What a lipoprotein's surface asks of a three-helix binder

The part of this target that matters here is a mixed surface. At one end, a loop holds out a phenylalanine, with an aspartate on one side and a glycine, a glutamate and a lysine on the other. Further along, a helix and the loop after it offer a tyrosine, a methionine and a second phenylalanine, all good partners for greasy side chains. Between and around these lie polar and acidic groups: glutamines, serines and more acids. A binder has to satisfy both characters at once, burying oily surface while giving the charged and polar groups something to pair with.

The target is an Ltp family lipoprotein from bacteria, and the sequence shown may be only one domain of it. The binder is a minibinder, a small protein of three helices. Every structure and every outcome below was computed, not measured, so each effect on binding is a prediction read from models.

Target sequence: MTGFSRDGLIDQLSSPYGDGYDRDDATVAVDSLSVDWNEQAVRSARQYLEMSGFSCRGLIEQLSSDFGEKFTRSQATYGARQAGAC
Starting binder sequence: SLEKVKTILKESAKFPKKMKDLAKVKKELEKKGKLIDAQAVQNVINQAENVYQQVKGGVLDDRMYKKVLFLVSLYNMIMMRAAQ

Predicted starting complex, target first:
């Protein structure tokens, strides 16, 4: 598994259907990491493109959707550009 | 490897049910007017259908293994968020 957004990782850690940590604790833990979220968005963009084709806008939407990867729009745009969809 | 082929077959066999689950999530998102989110779910449904048909056609290589695992992770993520 490659490419995690900040908010997506917090969701996974704090969901009762995931790891079940307290959300404030999950947020502190994730924010303590030394992560380049733009580079995570690039990795995620490449993974989606390996699975199927996407337009520039479509990939940005997939990467930033609440039911997609939950990157910020800025991070999703960076990821889509660096992966070659834009 | 033989273990990757077993995983492809085992996990892809679950895709018809998983696509039905995802279709319900998509419809709920549409009812709420969350059309960008519904499209994100529809994209996963489309790729699950594509992968399911390719596996049935005998595509069992490492690339297919990665696609199957990625789709399982996307399904789990979507269902987790739908349940919250």
């Amino acid at each position: 598994m490659t490419g995690f957004s900040r908010d997506g990782l917090i969701d996974q850690l704090s969901s009762p259907y995931g790891d079940g940590y307290d959300r404030d604790d999950a947020t502190v833990a994730v924010d303590s990491l030394s992560v380049d979220w733009n580079e995570q968005a690039v990795r995620s963009a490449r993974q989606y493109l390996e699975m199927s084709g996407f337009s520039c806008r479509g990939l940005i939407e997939q990467l930033s959707s609440d039911f997609g990867e939950k990157f910020t729009r800025s991070q999703a745009t960076y990821g889509a550009r660096q992966a070659g969809a834009c | 490897s033989l273990e990757k082929v077993k995983t492809i077959l085992k996990e892809s066999a679950k895709f018809p049910k998983k696509m039905k689950d995802l279709a319900k999530v998509k419809k709920e998102l549409e009812k709420k007017g969350k059309l960008i989110d519904a499209q994100a779910v529809q994209n996963v449904i489309n790729q699950a259908e594509n992968v399911y048909q390719q596996v049935k056609g005998g595509v069992l290589d490492d690339r297919m293994y990665k696609k199957v695992l990625f789709l399982v992770s996307l399904y789990n993520m979507i269902m987790m968020r739908a349940a919250q």

In the starting model, helix 1 of the binder set Val25 and Leu29 against the target's Phe67. Helix 2 added Val41 to the same phenylalanine, while Asp37 hydrogen-bonded to Ser65 and to the backbone of Asp66. Helix 3 ran past the target's Tyr48 and Met51 with Phe70, Leu71 and Leu74, and near its end Arg81 formed a salt bridge with the target's Asp11. Each variant below changed the current lead, meaning the best design so far.

The first variant was M77K, on helix 3. Met77 lay against the target's Gly68, a residue with no side chain to grip. Scored M77K. Verdict: a predicted gain, of plain size. In the model, Lys77 formed a salt bridge with the target's Glu69. On helix 2, Asp37 also picked up a hydrogen bond to the backbone of Phe67, and Gln47 one to Ser52. The likely reason is that a positive charge suits a spot beside a glutamate better than an oily side chain does. M77K was carried forward as the current lead.

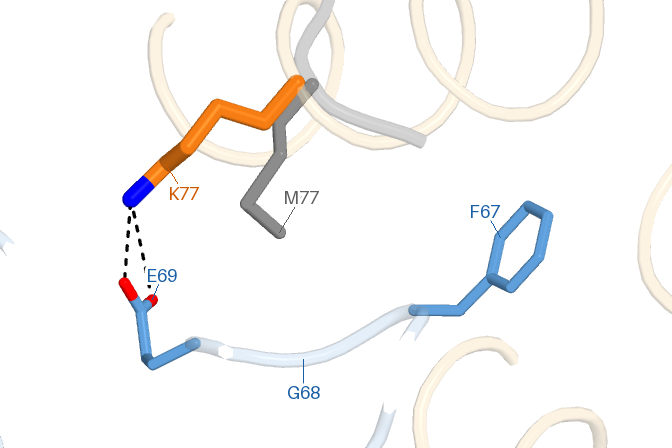
M77K on the binder, with the old side chain in gray, the new one in orange and the target's Phe67, Gly68 and Glu69 in blue. The close-ups each come from a single predicted structure, whose polar contacts are dashed; the text goes by what most predictions agree on, which may be fewer bonds.

Next came V41H, in the middle of helix 2. Val41 was one of the hydrophobic residues resting against the target's Phe67. The predicted grip of the V41H variant on the target loosened, and by a large margin. The model gave no reliable placement for the variant, so there are no new contacts to read. Histidine is bulkier and more polar than valine, which probably makes it a poor neighbor for a phenylalanine in a greasy pocket. The lead kept its valine.

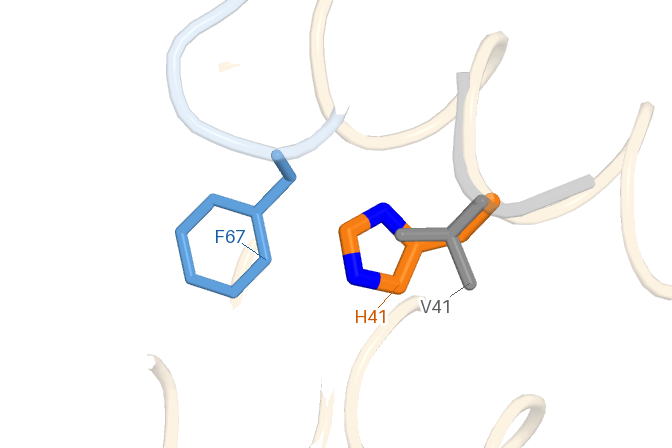
V41H laid onto the earlier design's pose, with the target's Phe67.

D37F replaced a charged residue on helix 2 with an aromatic one. Asp37 hydrogen-bonded to the backbone of the target's Asp66 and Phe67 and touched both residues, although its negative charge sat close to that of Asp66. D37F yielded a binder predicted to grip the target far less firmly than the current lead. Again no trustworthy pose emerged. Phenylalanine's side chain cannot make the hydrogen bonds that aspartate made, and that loss probably outweighed any relief from the neighboring like charge. Asp37 stayed.

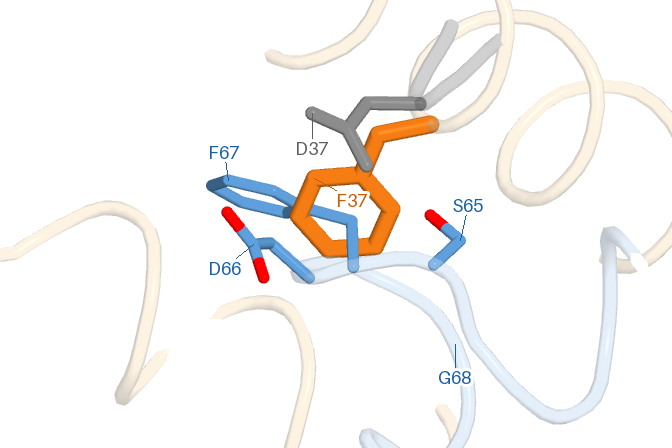
D37F laid onto the earlier design's pose, with the target's Ser65, Asp66, Phe67 and Gly68.

L71I was a quieter substitution on helix 3, trading one hydrophobic residue for another of the same size but a different shape. Leu71 sat against the target's Met51. Compared with the current lead, L71I was predicted to preserve affinity for the target. Ile71 kept the contact with Met51, and elsewhere the binder's Arg63 formed a salt bridge with the target's Glu50, with no visible benefit to the ranking. Either side chain seems oily enough for a methionine neighbor. With nothing gained, the lead was unchanged.

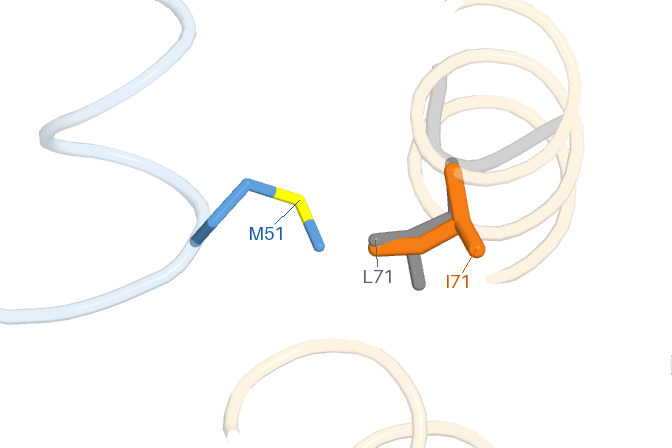
L71I on the binder, with the target's Met51.

M80D placed an acid near the end of helix 3. Met80 reached across the target's Asp11, Gln12, Ser15 and Tyr17. Scored M80D. Verdict: a predicted loss, of plain size. Asp80 gained a hydrogen bond to Ser15 and still touched Tyr17, but the contacts with Asp11 and Gln12 were gone. Changes also appeared away from the site: Asp37 lost its bond to the backbone of Phe67, Gln47 its bond to Ser52, and Ala83 its contact with Tyr17. A likely factor is that an acid gives up methionine's oily surface in a neighborhood that already contains an aspartate. The lead kept Met80.

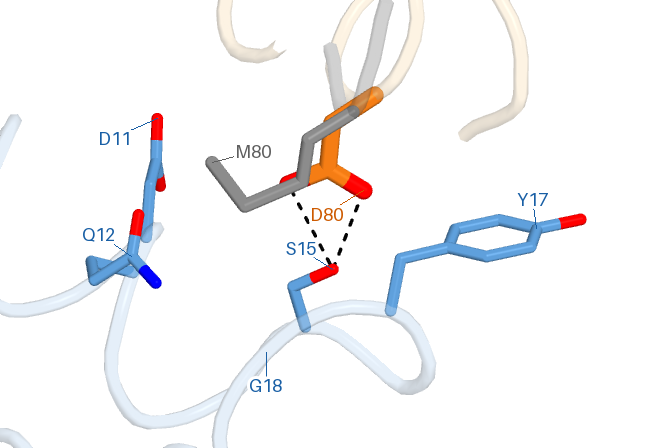
M80D on the binder, with the target's Asp11, Gln12, Ser15, Tyr17 and Gly18.

K77R returned to the position on helix 3 where lysine had entered the lead, this time swapping one positive side chain for another. Lys77 held a salt bridge with the target's Glu69. The predicted grip of the K77R variant neither tightened nor loosened. Arg77 made the same salt bridge, and Arg63 again paired with Glu50. What this position appears to need is the positive charge, which both residues supply. Lys77 stayed in the lead.

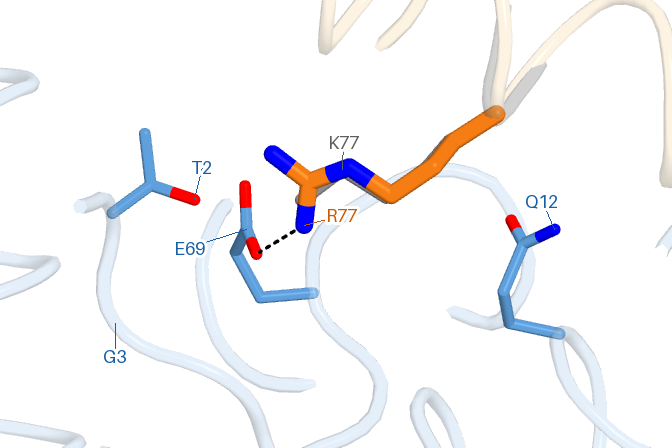
K77R on the binder, with the target's Thr2, Gly3, Gln12 and Glu69.

R81I removed a charge from helix 3. Arg81 was the busiest residue in the interface: it formed a salt bridge with the target's Asp11, hydrogen-bonded to the backbone of Asp66 and Gly68, and lay against Phe67 and Lys70. R81I yielded a binder that, compared with the current lead, was predicted to hold the target far less firmly. Ile81 kept only the contact with Phe67. On helix 2, Gln39 now touched Glu61 and Gln47 touched Phe54, but Ile36 lost Glu61, Asp37 lost its bond to the backbone of Phe67, and Gln47 lost its bond to Ser52. An isoleucine side chain can form neither salt bridges nor hydrogen bonds, which probably explains much of the drop. The arginine remained.

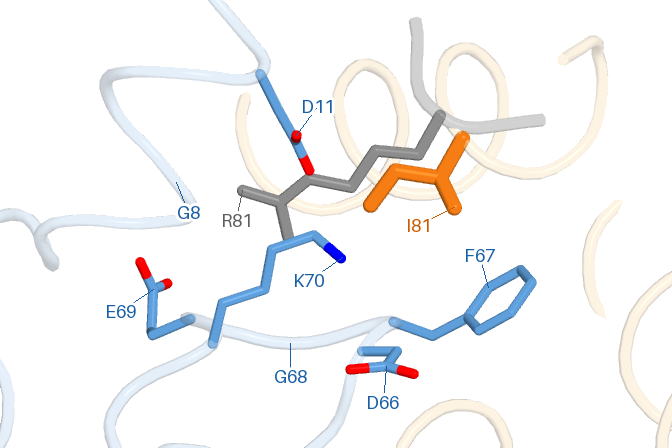
R81I on the binder, with the target's Gly8, Asp11, Asp66, Phe67, Gly68, Glu69 and Lys70.

L74I made the same leucine-to-isoleucine swap as L71I, one turn further along helix 3. Leu74 rested against the target's Tyr48. L74I, compared with the current lead, was predicted to reduce affinity for the target, by a plain margin. Yet Ile74 still touched Tyr48, and Arg63 again gained its salt bridge with Glu50. The listed contacts do not explain the result; the different shape of isoleucine may fit less well here, but that is a guess. Leu74 was kept.

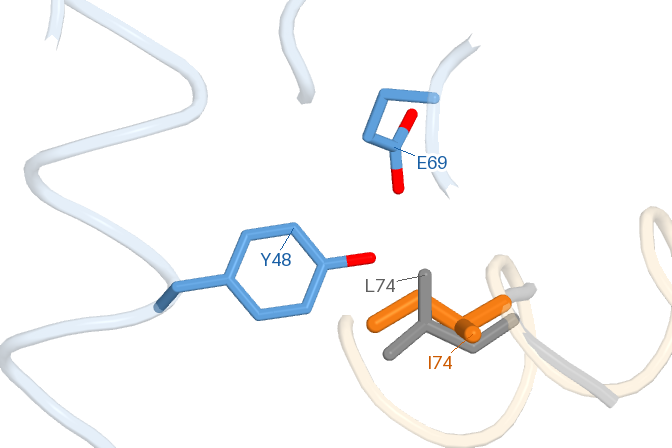
L74I on the binder, with the target's Tyr48 and Glu69.

M80E tried the longer acid at the position where M80D had been tested. Met80 still covered the target's Asp11, Gln12, Ser15 and Tyr17. Scored M80E. Verdict: a predicted loss, and a large one. Glu80, like Asp80, hydrogen-bonded to Ser15 and touched Tyr17 while giving up Asp11 and Gln12. Asp37's bond to the backbone of Phe67 and Ala83's contact with Tyr17 also disappeared. The reason offered for aspartate applies again: an acid is a poor stand-in for methionine next to Asp11. Why the longer acid fared worse than the shorter one is not clear from the contacts. The lead did not change.

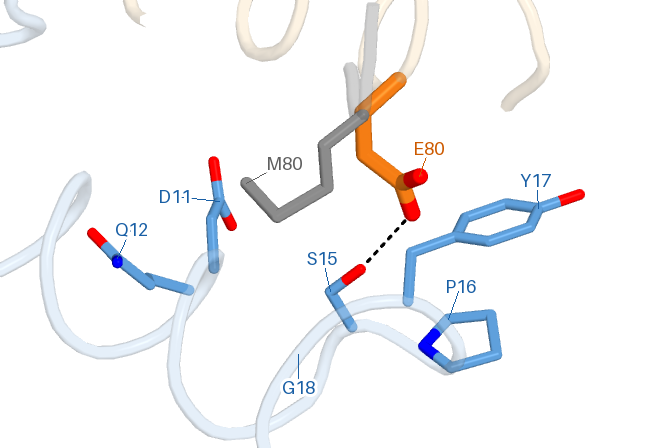
M80E on the binder, with the target's Asp11, Gln12, Ser15, Pro16, Tyr17 and Gly18.

R81E reversed the charge at Arg81, the residue that bridged to the target's Asp11 and bonded to the backbone of Asp66 and Gly68. The predicted grip of the R81E variant loosened, by a plain margin. Glu81 found a salt bridge with Lys70 and still touched Asp66 and Phe67, but its negative charge now sat near those of Asp11 and Asp66. Asp37 lost both of its backbone hydrogen bonds as well. Losing the pairing with Asp11 is the likely common thread with R81I; the new bridge to Lys70 may be why this loss was smaller. Arg81 stayed.

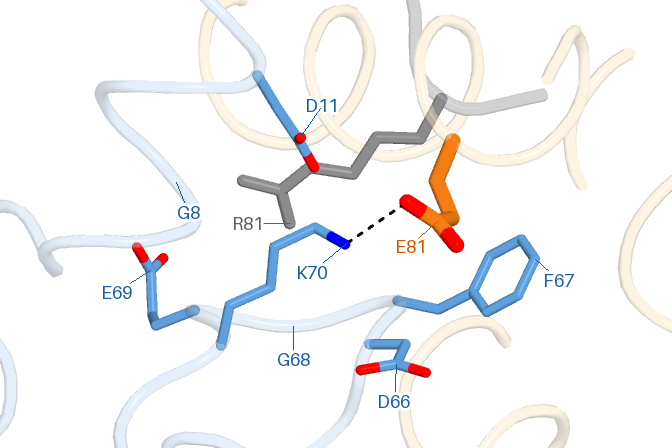
R81E on the binder, with the target's Gly8, Asp11, Asp66, Phe67, Gly68, Glu69 and Lys70.

I78L changed the shape of another oily side chain on helix 3. Ile78 lay against the target's Phe67. I78L yielded a binder predicted to grip the target less firmly than the current lead, by a plain margin. Leu78 still met Phe67. Elsewhere, Gln47 lost its hydrogen bond to Ser52 and Lys67 its contact with Met51, so the cost may have come from those shifts and not from position 78 itself. The isoleucine was retained.

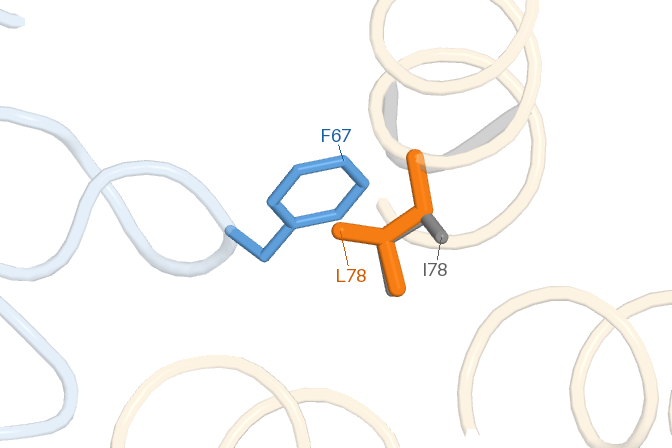
I78L on the binder, with the target's Phe67.

V41K went back to the middle of helix 2, where Val41 touched the target's Phe67, and brought in a long, positively charged side chain. Compared with the current lead, V41K was predicted to reduce affinity for the target by a large margin. As with histidine, the model offered no dependable pose. Both replacements are larger and more polar than valine, which fits the idea that this spot wants a compact, oily residue. Val41 held its place.

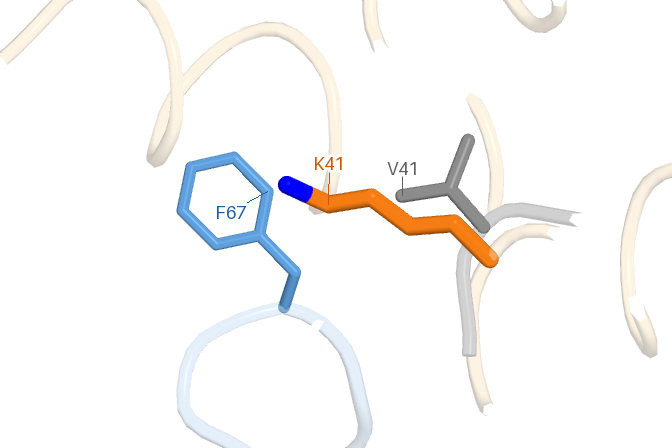
V41K laid onto the earlier design's pose, with the target's Phe67.

V25K made the same kind of exchange on helix 1, where Val25 also rested against the target's Phe67. Scored V25K. Verdict: a predicted loss, of plain size. Lys25 made no lasting contact with the target, and Asp37 lost its hydrogen bond to the backbone of Phe67. A charged side chain probably gains little beside a phenylalanine, where valine had offered oily surface. The lead kept Val25.

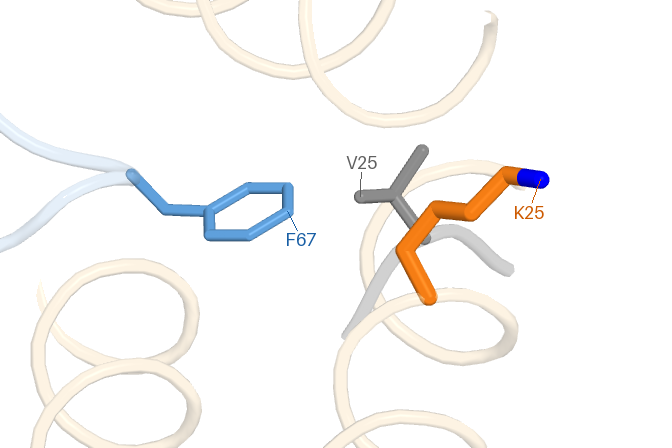
V25K on the binder, with the target's Phe67.

Q47M exchanged a polar residue on helix 2 for a hydrophobic one of similar length. Gln47 touched the target's Met51 and hydrogen-bonded to Ser52. The predicted grip of the Q47M variant on the target tightened, by a large margin. Met47 gave up the bond to Ser52 but lay against Tyr48, Met51 and Phe54 together. With oily or aromatic neighbors on the target, the added hydrophobic contact probably outweighed one lost hydrogen bond. Q47M joined M77K in the current lead, and the variants that follow carry both.

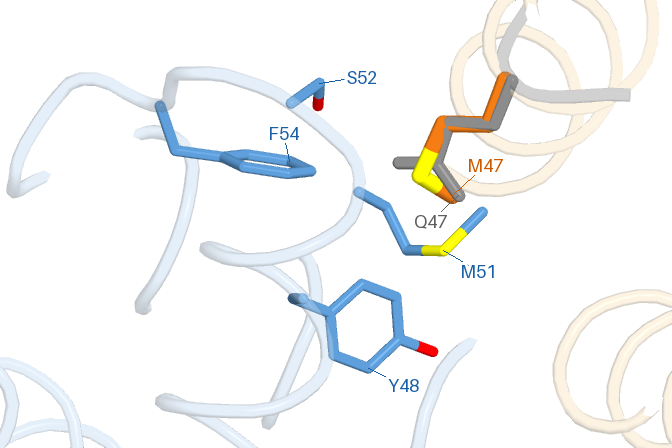
Q47M on the binder, with the target's Tyr48, Met51, Ser52 and Phe54.

A40Q enlarged a small residue on helix 2. Ala40 made its contribution through its own backbone, which hydrogen-bonded to the target's Gln62. A40Q yielded a binder that, next to the current lead, was predicted to grip the target less firmly, by a plain margin. Gln40 touched Glu61 and Gln62, and its side chain bonded to the backbone of Gln62, but the bond from the binder's own backbone was no longer seen. Asn43 also lost its contact with Phe54. The larger side chain may have disturbed a close approach that alanine allowed. Ala40 stayed.

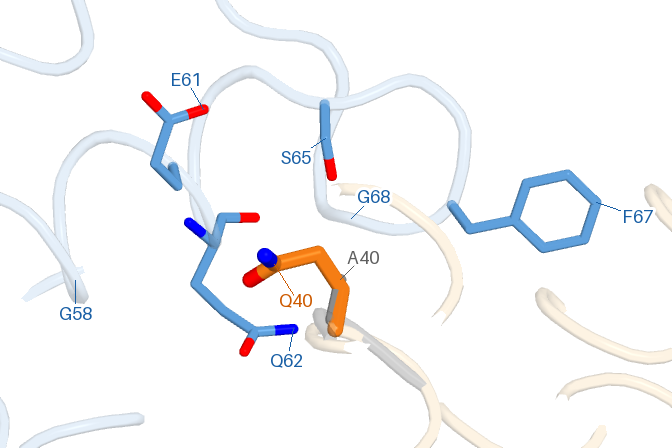
A40Q on the binder, with the target's Gly58, Glu61, Gln62, Ser65, Phe67 and Gly68.

N43Y put a large aromatic ring on helix 2. Asn43 touched the target's Phe54 and hydrogen-bonded to Gln62. Compared with the current lead, N43Y was predicted to reduce affinity for the target, by a plain margin. Tyr43 touched both Phe54 and Gln62 but made no hydrogen bond to Gln62, and Asp37 lost its bond to the backbone of Phe67. The extra bulk seems not to have repaid the lost polar pairing. The asparagine was kept.

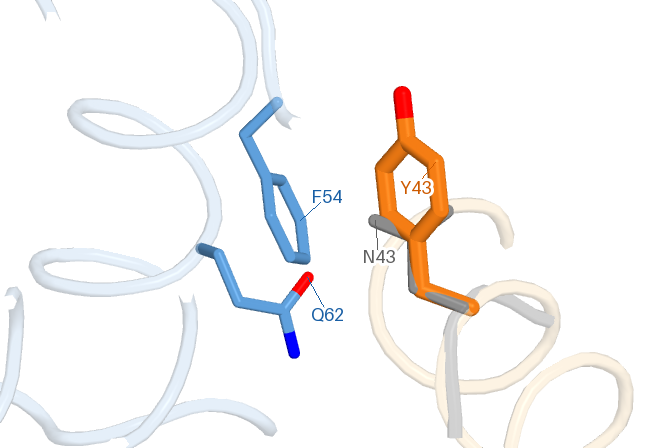
N43Y on the binder, with the target's Phe54 and Gln62.

I78L was then tried a second time, now in a lead that carried Met47. Ile78 still rested against the target's Phe67. Scored I78L. Verdict: neutral, as a prediction. Leu78 kept the contact with Phe67, and no other contact changed. In the earlier attempt, Gln47 had lost its bond to Ser52; with methionine at 47 there was no such bond to lose, which may be why the swap no longer carried a cost. Ile78 remained, since leucine offered no improvement.

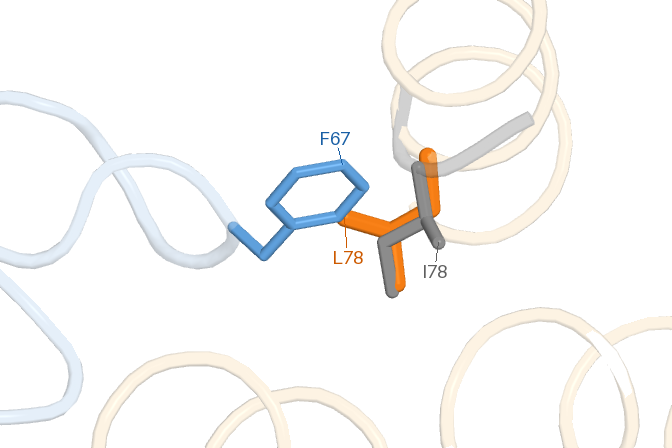
I78L in the lead carrying Met47, with the target's Phe67.

K67R swapped one positive residue for another on helix 3. Lys67 lay against the target's Met51. The predicted grip of the K67R variant neither tightened nor loosened. Arg67 kept the contact with Met51, and Met47 also came to touch Ser52. Two long side chains with the same charge appear interchangeable here. The lead kept Lys67.

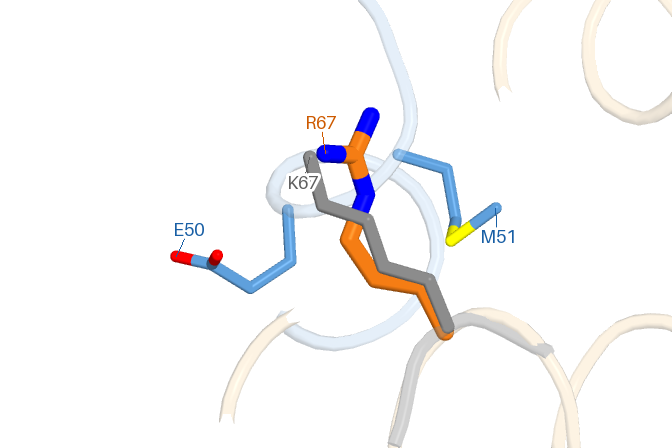
K67R on the binder, with the target's Glu50 and Met51.

That was the last variant, and the best design overall is the starting binder with M77K and Q47M. It was predicted to bind far better than the start.

Final binder sequence: SLEKVKTILKESAKFPKKMKDLAKVKKELEKKGKLIDAQAVQNVINMAENVYQQVKGGVLDDRMYKKVLFLVSLYNKIMMRAAQ

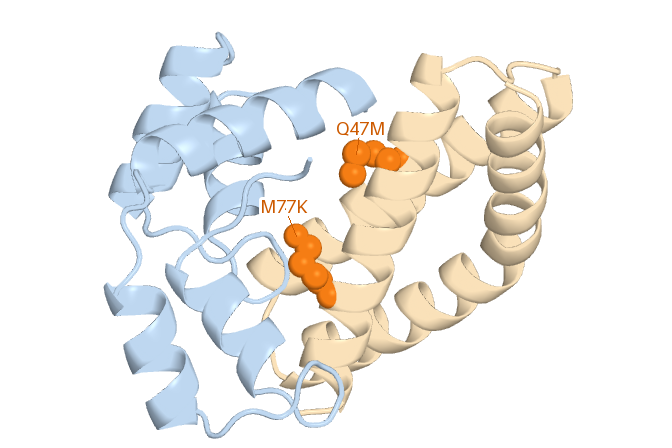
The whole final complex, with the target in pale blue, the binder in pale orange and the side chains that differ from the start as orange spheres.

What does this target want from a binder? Around its Phe67, the predictions favor compact, oily side chains: valine at binder positions 25 and 41, where every charged or polar replacement tried was costly. Position 78 also meets Phe67, and there isoleucine and leucine ranked alike once methionine was at 47. Along the target's Tyr48, Met51 and Phe54, they favor hydrophobic residues too: methionine at 47, leucine at 74, and leucine or isoleucine at 71. Similar contacts do not guarantee similar results, as position 74 showed.

The acidic and polar groups need specific partners. Arginine at 81 suits Asp11 and the nearby backbone, and neither an oily nor an acidic residue replaced it. A positive charge at 77, lysine or arginine, suits Glu69. Aspartate at 37 is favored for its hydrogen bonds to the backbone of Asp66 and Phe67, even with a like charge nearby. Near Gln62, alanine at 40 and asparagine at 43 did better than the larger residues tried.

The predictions advise against acids at 80, where methionine spans Asp11, Gln12, Ser15 and Tyr17; against charge facing Phe67; and against added bulk at 40 and 43. Some of these losses came with changes elsewhere in the interface, so the reasons are less certain than the rankings, and the rankings are themselves predictions.